# Designing a minibinder for the chaperone HypC/HupF

The target is HypC/HupF, a small chaperone that helps assemble hydrogenases.

Target sequence: MCVAVPAEVLEIKEGNIGLVDYGNLKQEVRLDLVDVKVGEYVLVHVGFAIQRLSREEGLETLEIFKQVYAALEE

Starting binder, 79 residues: HKKKYSKKRKIRVLRKIKRMYKKNRPGLKKSAVLAIKIRLREKGIEGVSEKEIEKIADKIIEDEMKFLDEIIEKLKKNN

In silico complex, binder last:
């Protein structure tokens, strides 16, 4: 089950590929569906950025997902 | 920013994500359809119609929303 998760855009590469950062993990994702800039947060769903988020909203939401998933593993 | 968040704050943010799911369902569906097409190509599966792919995408999104509901309920019950 792969719920959409926010990440920070670190780099925009050729071919509509972006390098994003979930904090301790970096991943290449597709940017075909949104218009974004380096430093913005995006909601990532199944390997695609689908929505821009403010930096404040992205940071909070990402940390909450991490805490929620950590609690579920107990 | 390694802030510890309260149960109430976690629930509030998860409910906001559910609202984003409702508002941007077209975006979620676009990504799910594309991801399914990539997976079918990787597995060499042909002959799956666009309509069938869209039904699978809709089910994925509904299952994700149900999962968010389950997490929220678990947080409410956690002492």
């Amino acid at each position: 089950m792969c719920v959409a998760v926010p990440a920070e855009v670190l780099e925009i590469k050729e071919g509509n590929i972006g390098l994003v950062d979930y904090g301790n993990l970096k991943q290449e994702v597709r940017l075909d569906l949104v218009d974004v800039k380096v430093g913005e947060y995006v909601l990532v769903h199944v390997g695609f950025a689908i929505q821009r988020l403010s930096r404040e909203e992205g940071l909070e939401t990402l940390e909450i997902f991490k805490q929620v998933y950590a609690a579920l593993e107990e | 920013h390694k802030k510890k968040y309260s149960k109430k704050r976690k629930i509030r943010v998860l409910r906001k994500i559910k609202r984003m799911y409702k508002k941007n369902r077209p975006g979620l569906k676009k990504s799910a359809v594309l991801a399914i097409k990539i997976r079918l190509r990787e597995k060499g599966i042909e002959g799956v119609s666009e309509k069938e792919i869209e039904k699978i995408a809709d089910k994925i999104i509904e299952d994700e929303m149900k999962f968010l509901d389950e997490i929220i309920e678990k947080l409410k019950k956690n002492n």

The site combines a helical stretch of the target, from E57 to L72, with strands bearing H45, F48 and I50 and loops bearing C2, V3, A4, L33 and V46. The binder meets it with an N-terminal loop and two helices.

All structures and binding changes here are computed predictions, not measurements. Each candidate is made from the best design so far and compared with it. Residues belong to the binder unless marked as the target's.

## K4->L/I71->M

Problem: Say whether K4->L/I71->M raises predicted binding.

Solution: It doesn't; predicted binding is about flat, and neither swap is kept. Loop position 4 only grazes target Q67 with either side chain. In the second helix, M71 retains the contact with target V68 but loses target L72, while K2 gains one with target E63.

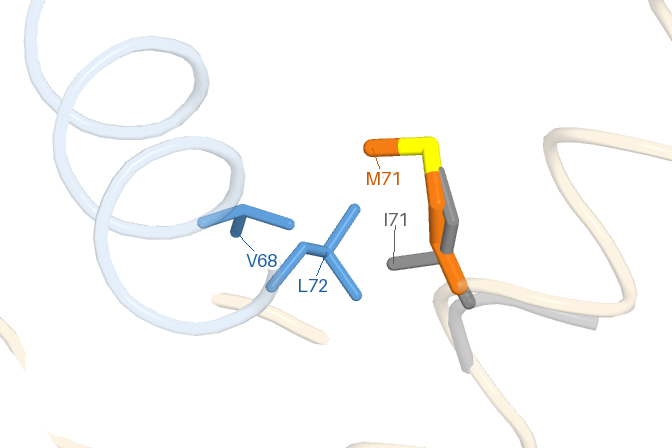
I71->M beside target V68 and L72, with the old side chain in gray, the new in orange and target residues in blue. Dashes in these pictures mark polar contacts in a single prediction; the text goes by what most predictions agree on, which may be fewer bonds.

## I17->E/A32->I

Problem: Following I17->E/A32->I, how does predicted binding compare with the best design so far?

Solution: It is far weaker. In the first helix, I17 lies against target T61 and F65, whereas E17 meets only F65. I32 presses on target H45 and V46, which alanine hardly reaches. A charge beside an aromatic ring or crowding at position 32 could be responsible.

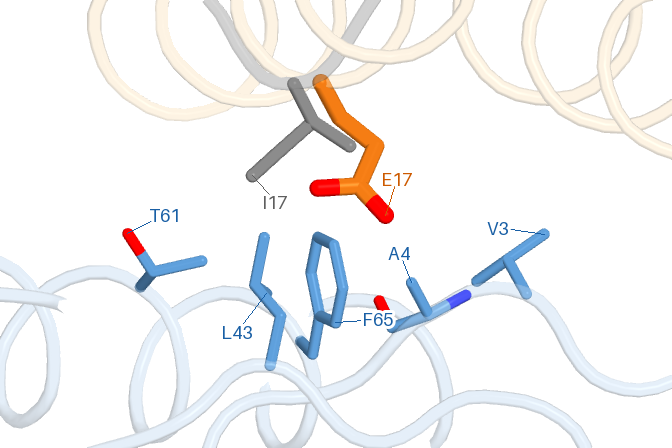
I17->E with target V3, A4, L43, T61 and F65.

## K3->E/E64->N

Problem: True or false: K3->E/E64->N is predicted to bind less tightly than the best design so far.

Solution: True, by a wide margin, and no reliable pose emerges. Before the swaps, K3 makes a backbone hydrogen bond to target Q67. E64, in the second helix, rests against target M1, C2 and V3 and hydrogen-bonds to target H45. Asparagine's shorter, neutral side chain may serve poorly there, but the charge reversal could also matter.

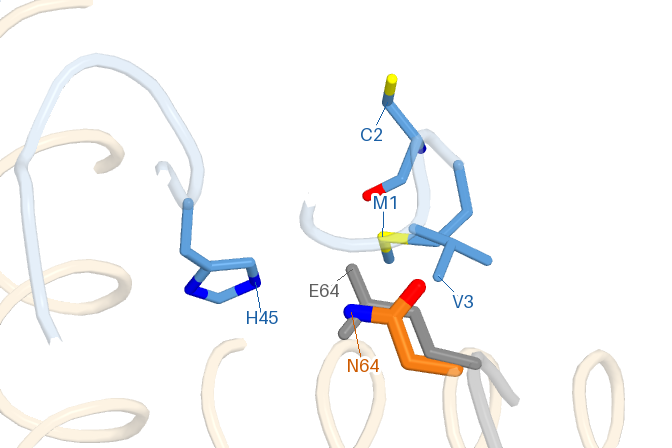
E64->N with target M1, C2, V3 and H45.

## Y5->Q/L28->Y

Problem: Say whether Y5->Q/L28->Y is expected to raise binding.

Solution: It isn't; predicted binding drops steeply, leaving the pose uncertain. Loop residue Y5 normally covers target E60, E63 and I64, while L28 in the first helix fits against target H45 and I50. Losing a ring at one site or adding one at the other might spoil the fit.

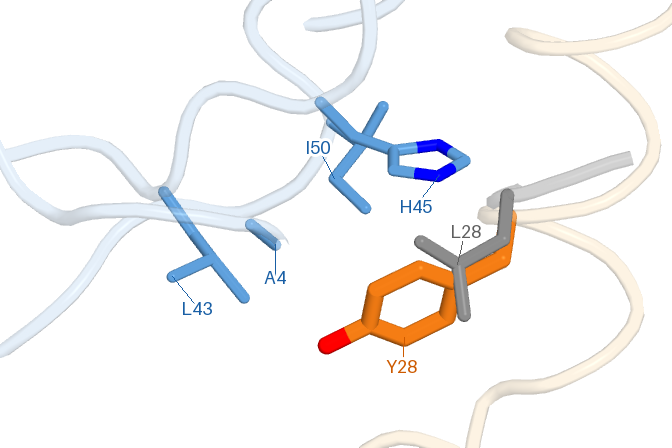
L28->Y with target A4, L43, H45 and I50.

## E64->Y/L68->I

Problem: How does the binder's modelled affinity compare after E64->Y/L68->I?

Solution: It is much lower, with no dependable placement. Both original residues touch target V3. Tyrosine replaces the carboxylate that bonds to target H45 with a bulky ring, and isoleucine branches closer to the backbone than leucine. Either could disturb this corner.

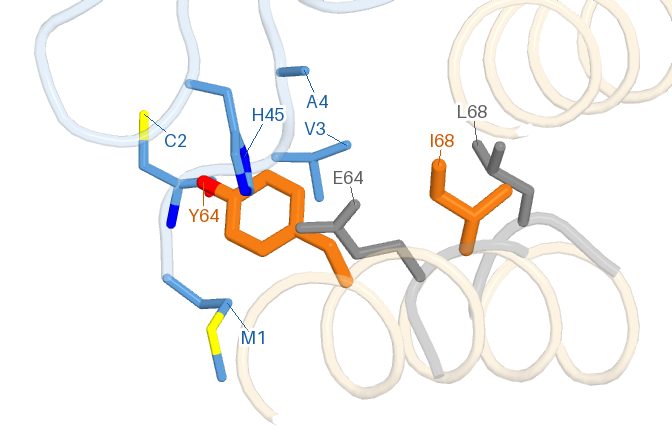
E64->Y/L68->I with target M1, C2, V3, A4 and H45.

## K10->Q/E64->D

Problem: True or false: K10->Q/E64->D weakens predicted binding.

Solution: True. In the first helix, Q10 keeps lysine's contacts with target I64 and V68 and hydrogen-bonds to target Q67. D64 still bonds to target H45 and touches target V3, but loses target M1 and C2. Shorter reach is a plausible cause, though this pair cannot establish it.

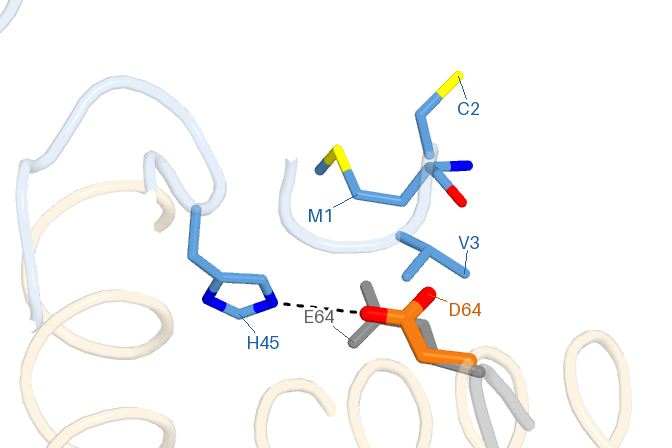
E64->D with target M1, C2, V3 and H45.

## Y5->R

Problem: Say whether Y5->R raises predicted binding.

Solution: It doesn't; it lowers it sharply. Tyrosine lies across target E60, E63 and I64 and makes a backbone hydrogen bond to target Q67. Arginine finds no lasting contact despite the glutamates, and K3 also loses its bond to target Q67. The ring seems to hold the loop in place.

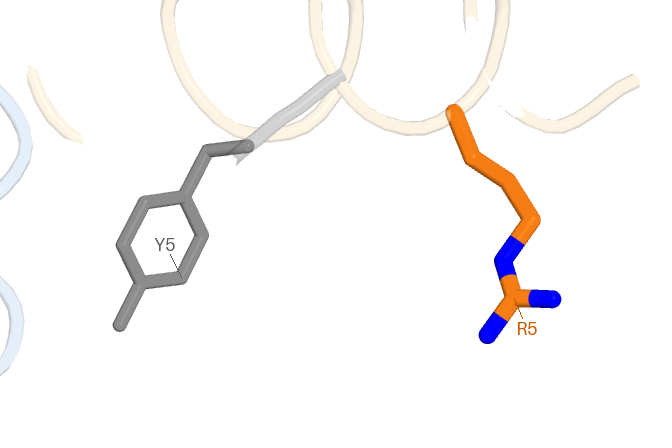
Y5->R, with the old binder laid onto the new pose and no target residue near enough to draw.

## I17->T

Problem: Following I17->T, how does predicted binding compare with the best design so far?

Solution: It is stronger, and this candidate becomes the best design so far. T17 gives up target T61 but retains target F65, while M20 gains contacts with target L43 and Q51. A smaller side chain may let the helix settle differently. E17 also loses target T61, so that loss alone is unlikely to explain the gain.

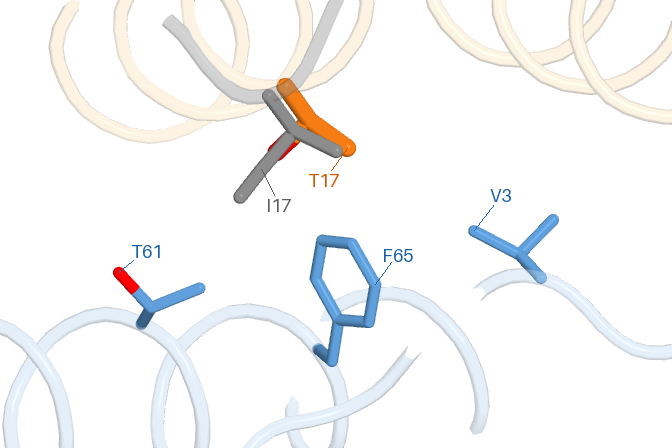
I17->T with target V3, T61 and F65.

## A32->S/E64->D

Problem: True or false: A32->S/E64->D lowers modelled affinity.

Solution: True. Serine, like alanine, only brushes target H45 and V46. D64 keeps target C2, V3 and H45, but both it and D63 lose touch with target M1. The visible changes cluster around position 64, although serine is not ruled out.

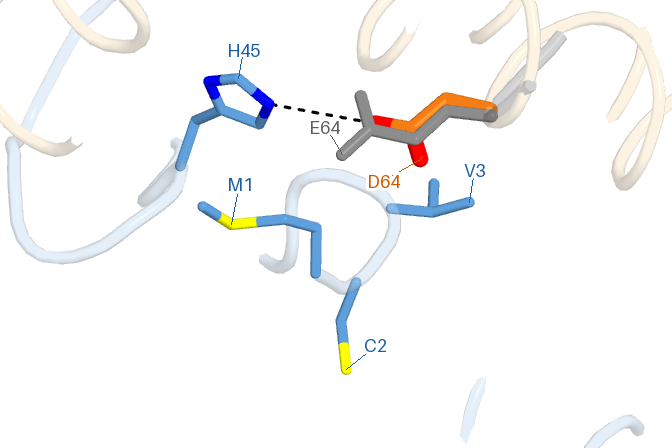
E64->D beside target M1, C2, V3 and H45.

## E64->D

Problem: Say whether E64->D alone raises predicted binding.

Solution: It doesn't; it lowers it. Aspartate keeps the bond to target H45 and even adds hydrogen bonds to the backbone of target C2 and V3. Yet it and D63 lose target M1, and M20 loses target Q51. With charge unchanged, glutamate's extra length appears to matter, which may explain both earlier D64 candidates.

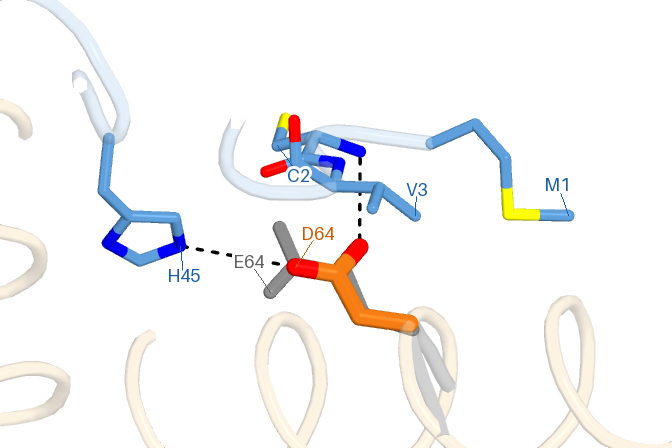
E64->D among target M1, C2, V3 and H45.

## Y21->K/L28->H

Problem: After Y21->K/L28->H, how does expected binding compare?

Solution: It is far weaker, and the pose is unresolved. Y21, in the first helix, lies against target V3 and A4 and hydrogen-bonds to the latter's backbone. L28 supplies a nonpolar surface for target H45 and I50. Both replacements are more polar, and their effects cannot be separated.

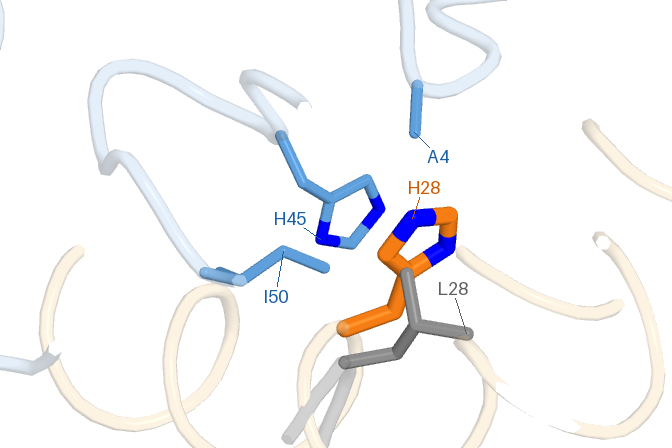
L28->H with target A4, H45 and I50, the variant laid onto the earlier design's pose.

## L28->A

Problem: True or false: L28->A is predicted to bind less tightly than the best design so far.

Solution: True. A28 makes a backbone hydrogen bond to target H45 but lacks leucine's packing against target H45 and I50. L34 also loses target L33. Alanine probably underfills a space that suits leucine better than the rings tried there.

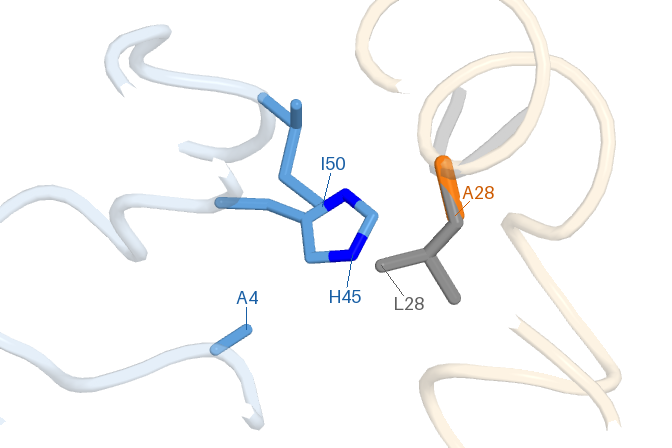
L28->A with target A4, H45 and I50.

## G27->I/R41->E

Problem: Say whether G27->I/R41->E raises predicted binding.

Solution: It does, and both first-helix swaps join T17 in the best design so far. Glycine scarcely reaches target I50, whereas isoleucine nestles against target L33 and I50. Position 41 has no persistent contact before or after, and M20 loses target Q51. New hydrophobic packing is a reasonable explanation, but neither swap is tested alone.

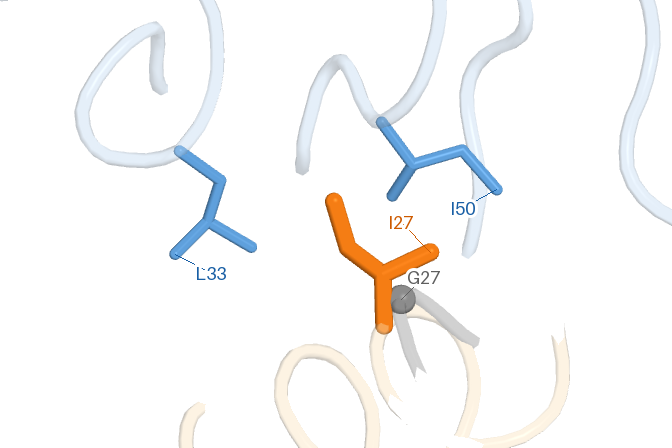
G27->I with target L33 and I50.

## K3->R/L34->I

Problem: Following K3->R/L34->I, how does predicted binding compare with the best design so far?

Solution: It is much weaker. R3 preserves the backbone bond to target Q67. In the first helix, I34 keeps target F48 but loses target L33, and I38 loses target F48. Altered branching may unsettle this hydrophobic patch, though arginine could contribute.

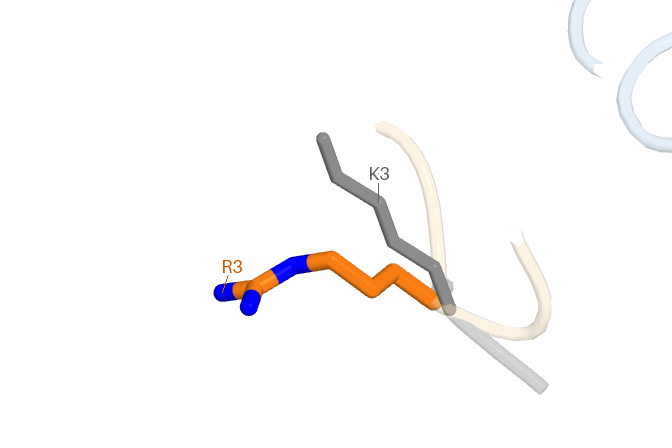
K3->R, with no target residue close enough to be drawn.

## K10->Q

Problem: True or false: K10->Q alone reduces predicted affinity.

Solution: False; predicted affinity is roughly equal, and K10 stays. Glutamine loses contact with target Q67 but still lies against target I64 and V68. The side chain's length seems more important than its charge.

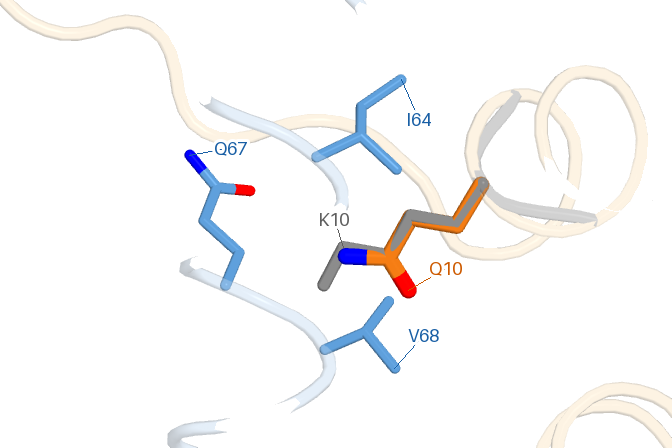
K10->Q with target I64, Q67 and V68.

## K10->A

Problem: Say whether K10->A raises modelled binding.

Solution: It doesn't; it lowers it. Alanine touches target I64 but reaches neither target Q67 nor V68. The loop's contacts shift too: K3 loses its hydrogen bond, and Y5 trades target E60 and E63 for packing against target Q67. A longer side chain, as in lysine or glutamine, probably supports this region.

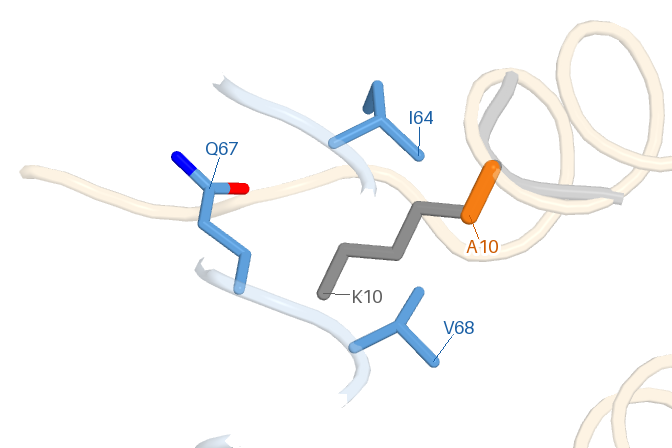
K10->A with target I64, Q67 and V68.

## K10->A/K30->E

Problem: How does expected binding compare following K10->A/K30->E?

Solution: It is weaker than in the best design so far. A10 again touches only target I64, with similar changes in the loop. In the first helix, E30 rests against target L33 just as lysine does. The alanine swap could account for the decline, and the charge reversal does not rescue it.

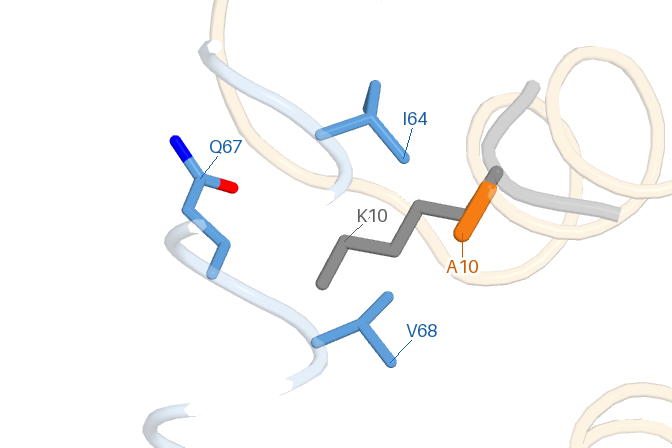
K10->A beside target I64, Q67 and V68.

## S31->T

Problem: True or false: S31->T loosens predicted binding.

Solution: True. Threonine retains serine's hydrogen bond to target H45 and contact with target F48, but K30 loses target L33 and I71 loses target L72. The added methyl group may nudge the first helix, although the local contacts show no clear cause.

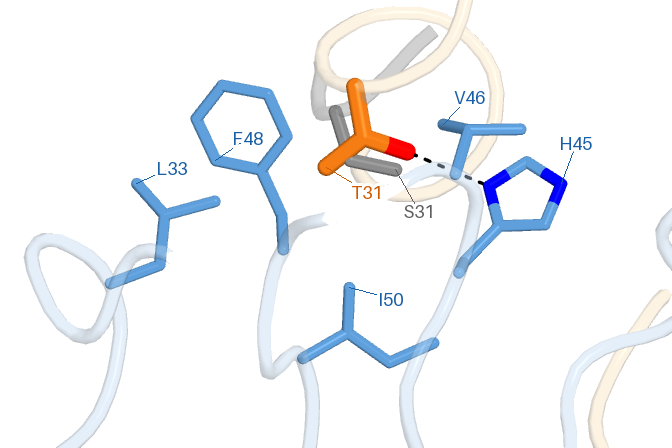
S31->T with target L33, H45, V46, F48 and I50.

## L14->D

Problem: Say whether L14->D raises predicted binding.

Solution: It doesn't; predicted binding falls drastically, and no trustworthy pose remains. L14, in the first helix, lies against target F65. Aspartate likely removes that hydrophobic contact and puts a charge where it is costly to bury.

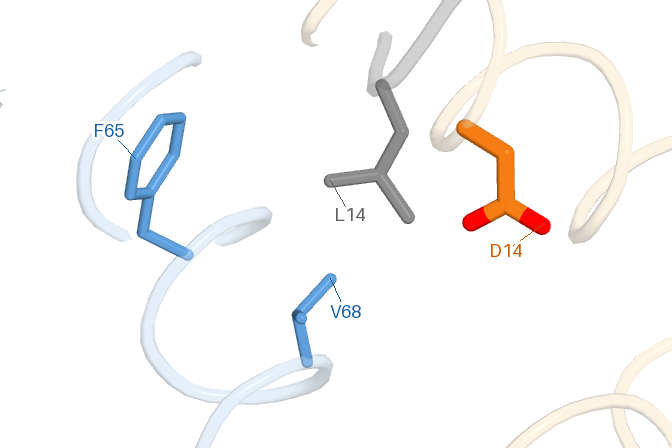
L14->D with target F65 and V68.

## The final design

The best design overall carries I17->T/G27->I/R41->E. It is predicted to bind far better than the starting design, with a confidently modelled interface.

Final sequence: HKKKYSKKRKIRVLRKTKRMYKKNRPILKKSAVLAIKIRLEEKGIEGVSEKEIEKIADKIIEDEMKFLDEIIEKLKKNN

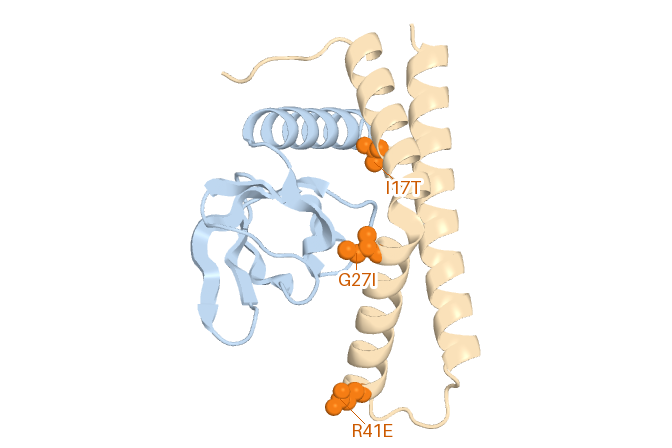
The final complex, with the target in pale blue, the binder in pale orange and side chains that differ from the start as orange spheres.

## What this target wants

Along the target's helical stretch, the predictions favor an aromatic Y5 over target E60, E63 and I64, a long lysine or glutamine at position 10, and a hydrophobic L14 against target F65. At position 17, they prefer the smaller threonine to isoleucine.

Around target L33, H45, F48 and I50, they favor leucine at position 28 and a small hydrogen-bonding serine at 31. I27 and L34 also appear to suit this patch, though that evidence comes from paired swaps. Near the target's N terminus, they favor the full-length glutamate at 64, bonded to target H45. Y21 covers target V3 and A4, but is never changed alone.

The predictions argue against charged replacements at 5 and 14, shortened side chains at 28 and 64, alanine at 10 and extra bulk at 31. Even a swap that keeps or adds hydrogen bonds can lower predicted binding when the surrounding packing suffers.